Designing a minibinder for a halobacterial output domain

Let's begin with a tyrosine. It sits on a helix of our target, a halobacterial output domain-containing protein, in a site that also includes small nonpolar side chains, several aspartates and an exposed strand edge.

Here is the target: MDVTTLELRYDDERPASVALVDGLRTLEDPNAVVDELEFTLYDYVDPEALDALLADGSGDGDLVVSFSVDGYRVIMTNAGRVRIRTHE

And here is our 72-residue starting binder: SIRIYHLKTKKEAKKAIEILIKFKISRLKLIVPRPRKKGGSLSIEVEWLNGPISKKSLELAIKLFEKFYPDN

Predicted starting complex, target first:
Amino acid sequence: MDVTTLELRYDDERPASVALVDGLRTLEDPNAVVDELEFTLYDYVDPEALDALLADGSGDGDLVVSFSVDGYRVIMTNAGRVRIRTHE
Amino acid sequence: SIRIYHLKTKKEAKKAIEILIKFKISRLKLIVPRPRKKGGSLSIEVEWLNGPISKKSLELAIKLFEKFYPDN
């Protein structure tokens, strides 16, 4: 059974990096550290490289990028999906 | 059946690309350790579940974290 807190799509009009930030904002309290989440994430991840890797269409097989941020597990695929779930 | 690489430096990352291209690997996982920020942590994994694996995508995955690798 899929334990997904939020699932988003990305495409040419909304790249994966933007979909990820949108998803994190949706899951956070609007009065909380929304700007800090975006700031912290992009201090460590190059959004252009992330978007290029996931959206390249290079003929790679299935590709998954995953990481944990502040109690969330993020899973992104080259099939246009961003999944954000809580830690257990 | 999966190869797992723990990338710790830019030199190791570039060497890994050369090895992976030479051996035409079809399933790979890269694990990039990251400095932990107080109050949160970031650990990142890039995984190709089945081939093919292109040199371009390998270079992009390594570039994704390039500014955070130590110089050695």
């Amino acid at each position: 059974m899929d334990v997904t807190t939020l699932e988003l799509r990305y495409d040419d009009e909304r790249p994966a990096s933007v979909a990820l930030v949108d998803g994190l904002r949706t899951l956070e309290d609007p009065n909380a550290v929304v700007d800090e989440l975006e700031f912290t994430l992009y201090d460590y991840v190059d959004p252009e490289a992330l978007d290029a890797l996931l959206a390249d269409g290079s003929g790679d097989g299935d590709l998954v990028v995953s990481f944990s941020v502040d109690g969330y597990r993020v899973i992104m695929t080259n099939a246009g999906r961003v999944r954000i779930r809580t830690h257990e | 059946s999966i190869r797992i690489y723990h990338l710790k430096t830019k030199k190791e990352a570039k060497k890994a690309i050369e090895i992976l291209i030479k051996f035409k690997i079809s399933r790979l996982k890269l694990i990039v350790p990251r400095p932990r920020k107080k109050g949160g942590s970031l650990s990142i994994e890039v995984e190709w579940l089945n081939g093919p694996i292109s040199k371009k995508s390998l270079e992009l995955a390594i570039k994704l974290f390039e500014k955070f690798y130590p110089d050695n």

The binder's third strand pairs with that edge, its second helix covers the nonpolar patch, and a loop reaches the tyrosine, target Tyr44. Every structure and binding effect here comes from computation, not experiment. Each mutant makes replacements in the best binder so far, which we call the reference.

1. We start in two loops, with p.Ser43Pro and p.Tyr69Leu. The serine grazes target Ser66, Phe67 and Ser68; the tyrosine has no stable contact. What the pair does, basically, is boost predicted binding greatly. Pro43 makes a backbone hydrogen bond to target Arg73, binder Ser54 bonds to target Ser58, and Leu69 stays unengaged. Proline may stiffen the approach to the strand, but we cannot divide the credit. Both carry forward.

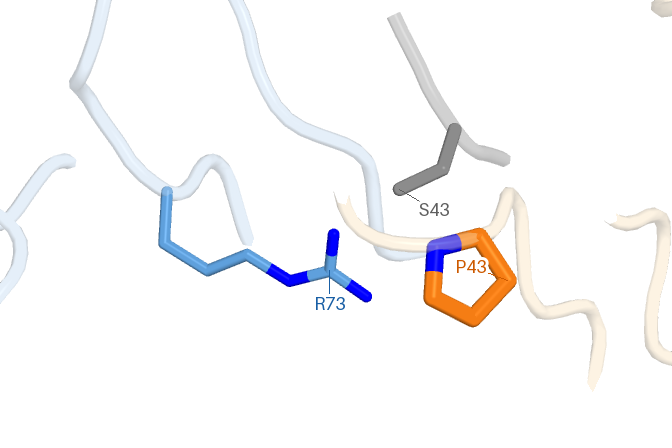
Here is p.Ser43Pro beside Arg73, with the old side chain gray, the new orange and the target blue. These views use one predicted model apiece and draw its polar contacts as dashes; the description keeps to bonds found in a majority of the models.

2. Next come p.Gly51His and p.Leu64Tyr. The loop glycine brushes target Asp60 and Gly61; the helical leucine nestles against target Val45, Ala49 and Leu50. Computationally, this binder compares very unfavorably with the reference. The pose shifts, Tyr64 meets target Glu48, Ala49 and Ala52, and His51 finds no partner. Perhaps the ring cannot fit leucine's niche.

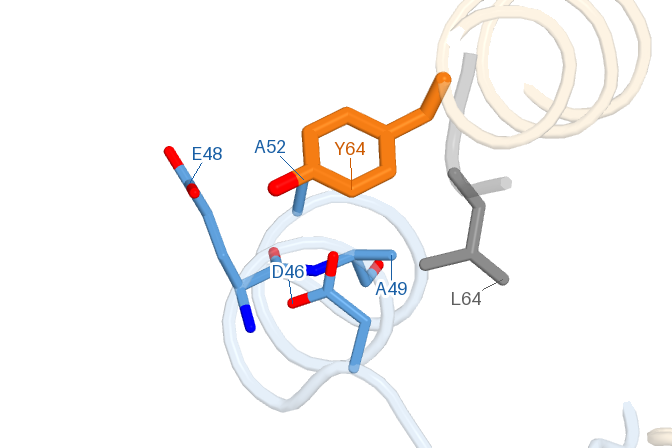
We see p.Leu64Tyr with target Asp46, Glu48, Ala49 and Ala52, the old binder overlaid on the new pose.

3. On the third strand, Val46 rests against target Val65. What is modeled here is p.Val46Phe, and it appears to impair binding severely. No reliable pose emerges, so crowding by the ring is only an inference.

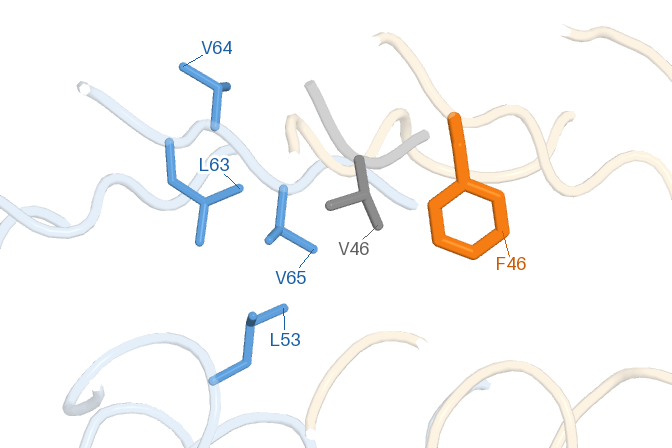
Placed on the earlier pose, p.Val46Phe appears with target Leu53, Leu63, Val64 and Val65.

4. Now p.Leu64His revisits the leucine facing target Val45, Ala49 and Leu50. In this mutant, predicted binding is weaker than in the reference. Histidine keeps only Ala49 of those partners, and new salt bridges elsewhere do not compensate. As with tyrosine, a ring bearing polar atoms seems ill suited to this greasy patch.

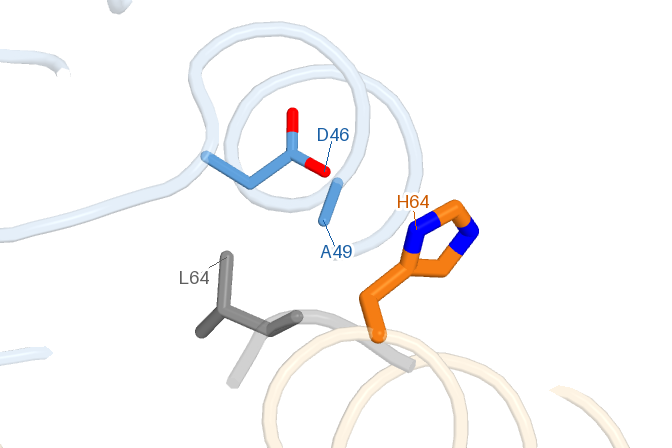
We see p.Leu64His with target Asp46 and Ala49, the old binder overlaid on the new pose.

5. Along the same helix, Lys67 skims target Tyr42, Val45 and Asp46. What p.Lys67Pro does, basically, is leave predicted binding about as it was. Proline makes no lasting contact; binder Leu64 loses its backbone bond to target Asp46, while binder Glu45 gains bonds to target Ser66 and Arg73. These may cancel out. We keep the lysine.

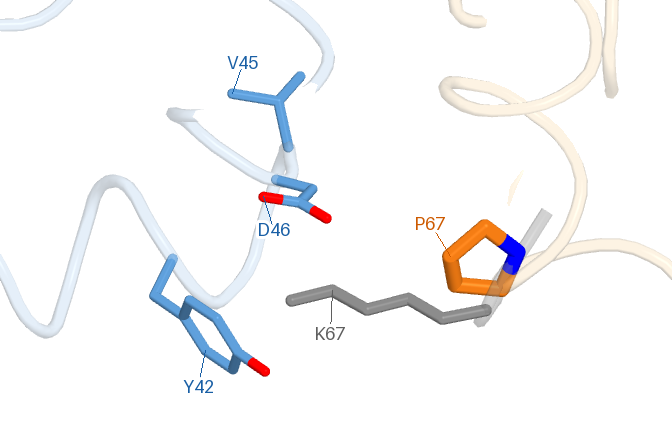
This is p.Lys67Pro near target Tyr42, Val45 and Asp46.

6. Consider p.Val46Tyr with p.Ser54His. The valine touches target Val65, and the loop serine hydrogen-bonds to target Ser58. Computationally, this mutant binds far less favorably than the reference, with no trustworthy pose. That echoes phenylalanine at position 46, although losing the serine may also matter.

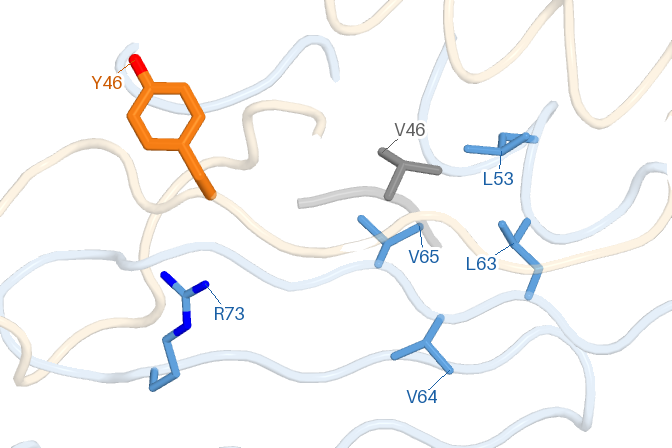
Placed on the earlier pose, p.Val46Tyr appears with target Leu53, Leu63, Val65 and Arg73.

7. In the binder's loop, Arg34 lies against target Tyr44 and bonds to the backbone of target Asp43. We model p.Arg34Tyr, and it appears to enhance binding. The new tyrosine still contacts Tyr44 and hydrogen-bonds to the target backbone at Tyr44 and Ser68, while binder Lys38 settles against Asp43 and Tyr44. The loop is probably better anchored. This becomes the reference.

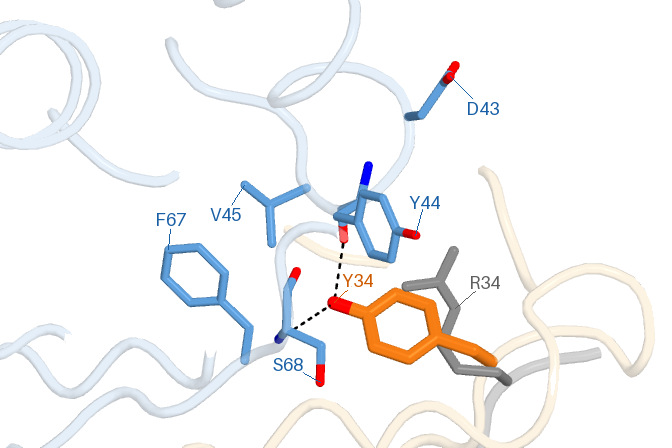
Here p.Arg34Tyr sits among target Asp43, Tyr44, Val45, Phe67 and Ser68.

8. Take p.Gly51Ser with p.Phe68Met. The glycine just reaches target Gly61; the helical phenylalanine covers target Asp43 and Tyr44. In this mutant, the modeled association is much weaker than in the reference. Ser51 bonds to target Asp62 and Met68 retains Tyr44, but binder Tyr34 loses its hold. Phenylalanine may support that aromatic cluster, though either replacement could be responsible.

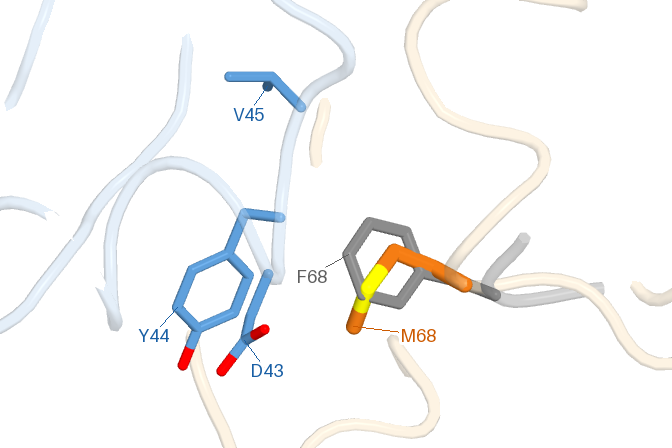
This is p.Phe68Met beside target Asp43, Tyr44 and Val45.

9. On the binder's first helix, Leu20 has no persistent target contact. What p.Leu20Ala does, basically, is improve predicted binding. Alanine has no contact either, and binder Tyr34 even loses its bond to target Ser68. The contacts do not explain this gain. We carry it forward.

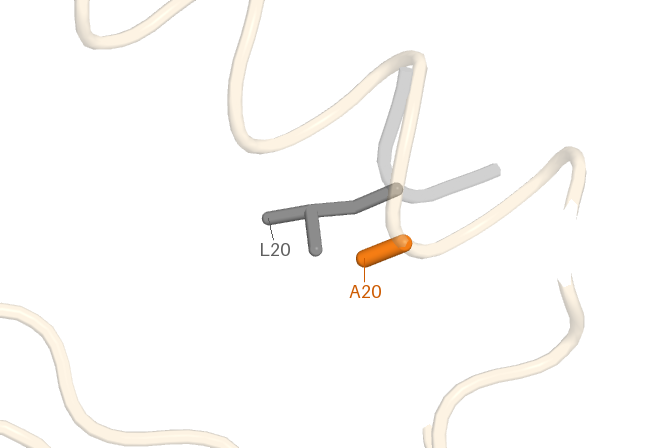
Here is p.Leu20Ala, with no target residue near enough to draw.

10. On the second helix we try p.Leu60Lys and p.Ala61Ile. The leucine presses on target Ala52 and Leu53; the alanine grazes Leu53. Computationally, the mutant compares very poorly with the reference. The binder shifts, with Ile61 against Leu53 and Lys60 only skimming target Ala52 and Asp56. Charge on a nonpolar patch, added bulk, or both may be the cause.

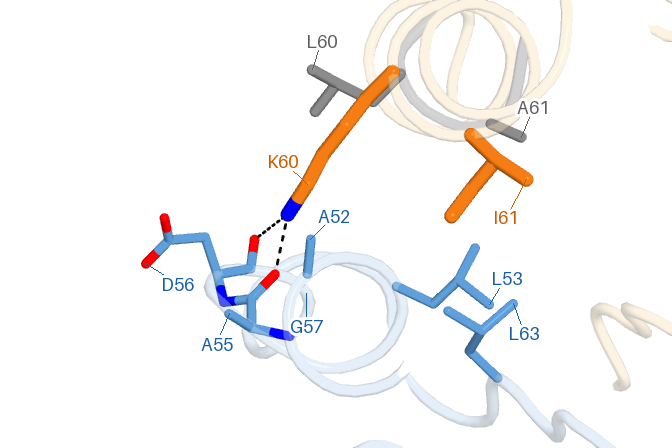
We see p.Leu60Lys and p.Ala61Ile with target Ala52, Leu53 and Asp56, the old binder overlaid on the new pose.

11. Now we model p.Tyr34Phe with p.Lys67Pro. The old residues hydrogen-bond to the target backbone at Tyr44 and Tyr42, respectively. The pair appears to impair binding. Neither newcomer holds a contact, and binder Lys38 leaves target Tyr44. I suspect the missing hydroxyl, since proline was neutral earlier, but that was before Lys67 had this bond.

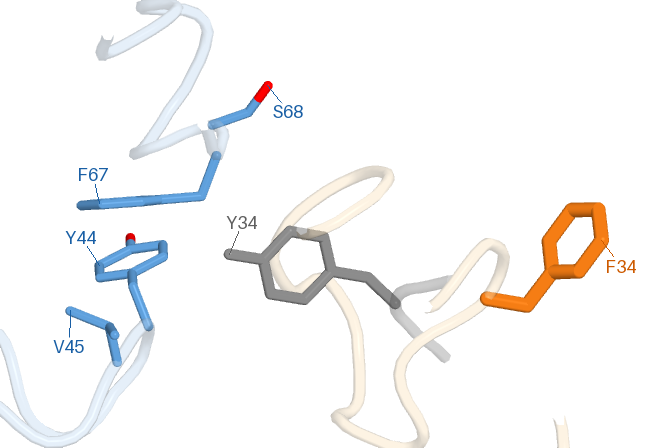
This is p.Tyr34Phe with target Tyr44, Val45, Phe67 and Ser68.

12. With p.Tyr34Ile, we change only that partner of target Tyr44. In this mutant, binding is predicted to be weaker than in the reference. Isoleucine makes no stable contact, and binder Lys38 releases target Asp43 and Tyr44. This suggests that the binder's tyrosine positions the neighboring loop too.

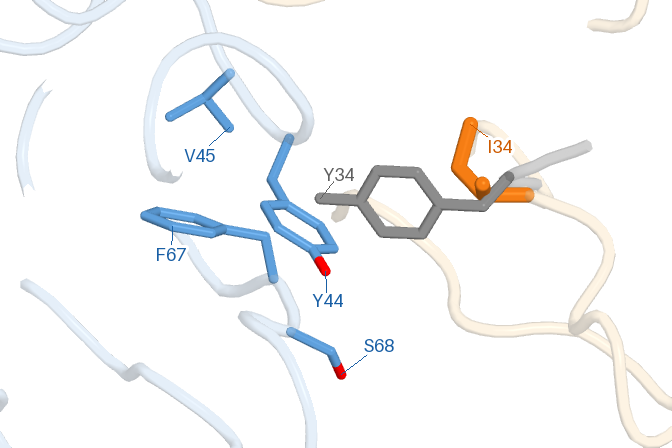
Here p.Tyr34Ile appears with target Tyr44, Val45, Phe67 and Ser68.

13. Next are p.Leu42Asp and p.Glu47Tyr. The loop leucine leans on target Arg73 and makes backbone bonds to it and Ser68; the strand glutamate pairs with target Val64. What these do, basically, is reduce predicted binding. Tyr47 preserves the backbone pairing, but Asp42 now rests on Ser68, and binder Lys38 disengages. A disturbed loop seems plausible, though neither replacement is tested alone.

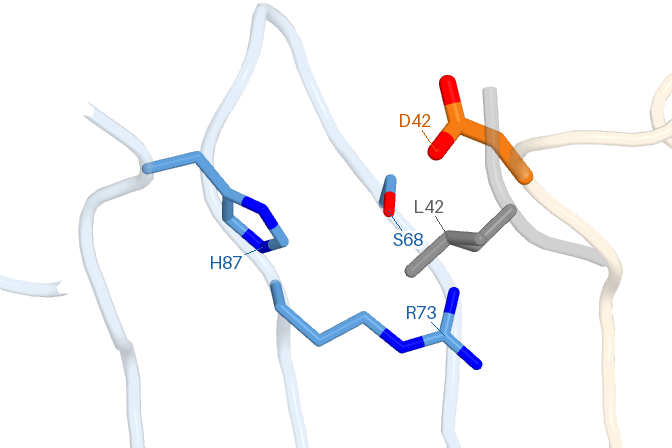
This is p.Leu42Asp near target Ser68, Arg73 and His87.

14. Binder Glu45 pairs backbone to backbone with target Ser66. Computationally, the binder carrying p.Glu45Ile binds comparably to the reference. Isoleucine keeps the pairing, so the main chain probably does the work here. We stay with glutamate.

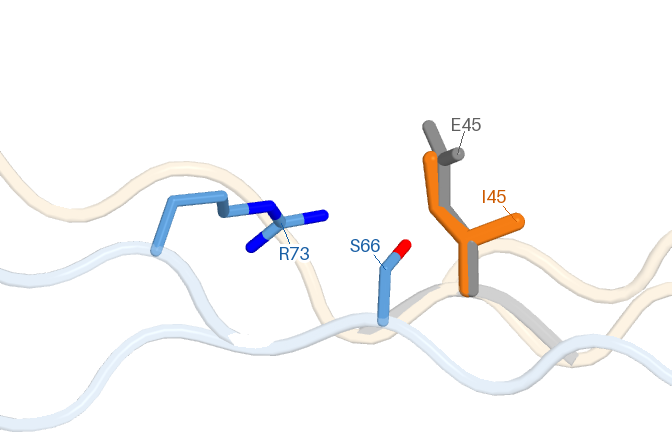
Here is p.Glu45Ile beside target Ser66 and Arg73.

15. We turn to p.Tyr34Met and p.Gly51Thr, where the tyrosine grips target Tyr44 and the glycine brushes target Gly61. Modeled together, they appear to weaken binding. Thr51 bonds to target Asp62; Met34 touches Tyr44 without the hydrogen bond, and binder Lys38 lets go again. Packing alone may not anchor the loop, though losing glycine could contribute.

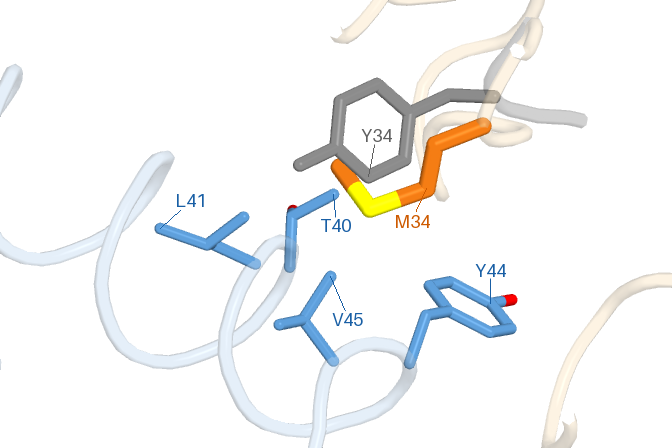
We see p.Tyr34Met with target Thr40, Leu41, Tyr44 and Val45, the old binder overlaid on the new pose.

16. On the second helix, Ala61 lightly touches target Leu53. In the p.Ala61Met mutant, predicted binding is far weaker than in the reference. Methionine sits against Leu53, while binder Asn50 loses its bond to the backbone of target Asp62. As perhaps with isoleucine here, extra bulk may disturb how the helix seats.

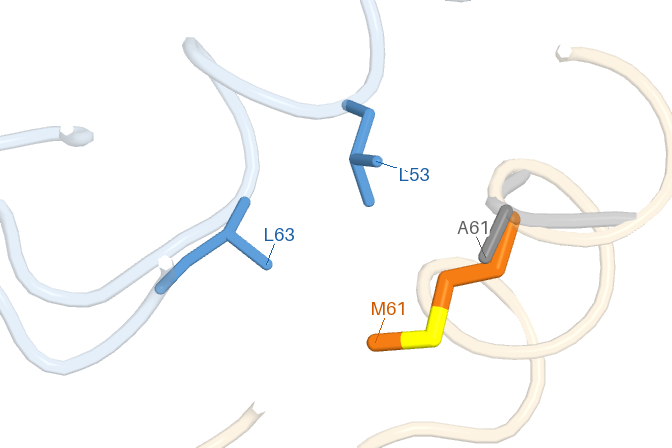
This is p.Ala61Met near target Leu53 and Leu63.

Our best design, then, is mutant 9, carrying p.Leu20Ala, p.Arg34Tyr, p.Ser43Pro and p.Tyr69Leu. It is predicted to bind far better than the start, with a confidently modeled interface.

Its sequence is: SIRIYHLKTKKEAKKAIEIAIKFKISRLKLIVPYPRKKGGSLPIEVEWLNGPISKKSLELAIKLFEKFLPDN

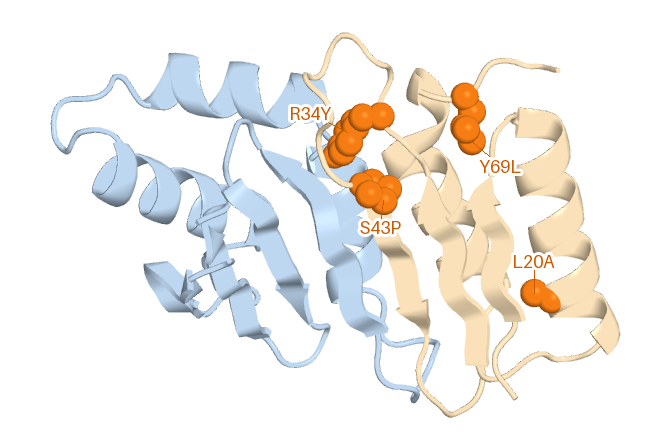
The whole complex shows the target pale blue, the binder pale orange and the changed side chains as orange spheres.

So what does this target want? The predictions favor backbone pairing from binder positions 45, 47 and 49 to target Ser66, Val64 and Asp62, with nonpolar Ile44, Val46 and Trp48 alongside and polar Asn50 and Ser54 bonding to the target's loop. They favor leucines at binder positions 60 and 64 over the nonpolar patch, and a small residue at 61. Around target Tyr44, they favor a hydrogen-bonding tyrosine at binder position 34, accompanied by Lys38 and Phe68. They also favor binder Ala20, and Pro43 with Leu69 as a pair.

They argue against aromatic bulk at 46, polar rings at 64 and a long side chain at 61. Charges at 42 or 60 and replacements of Gly51 or Phe68 also look risky, though we see those only in combination.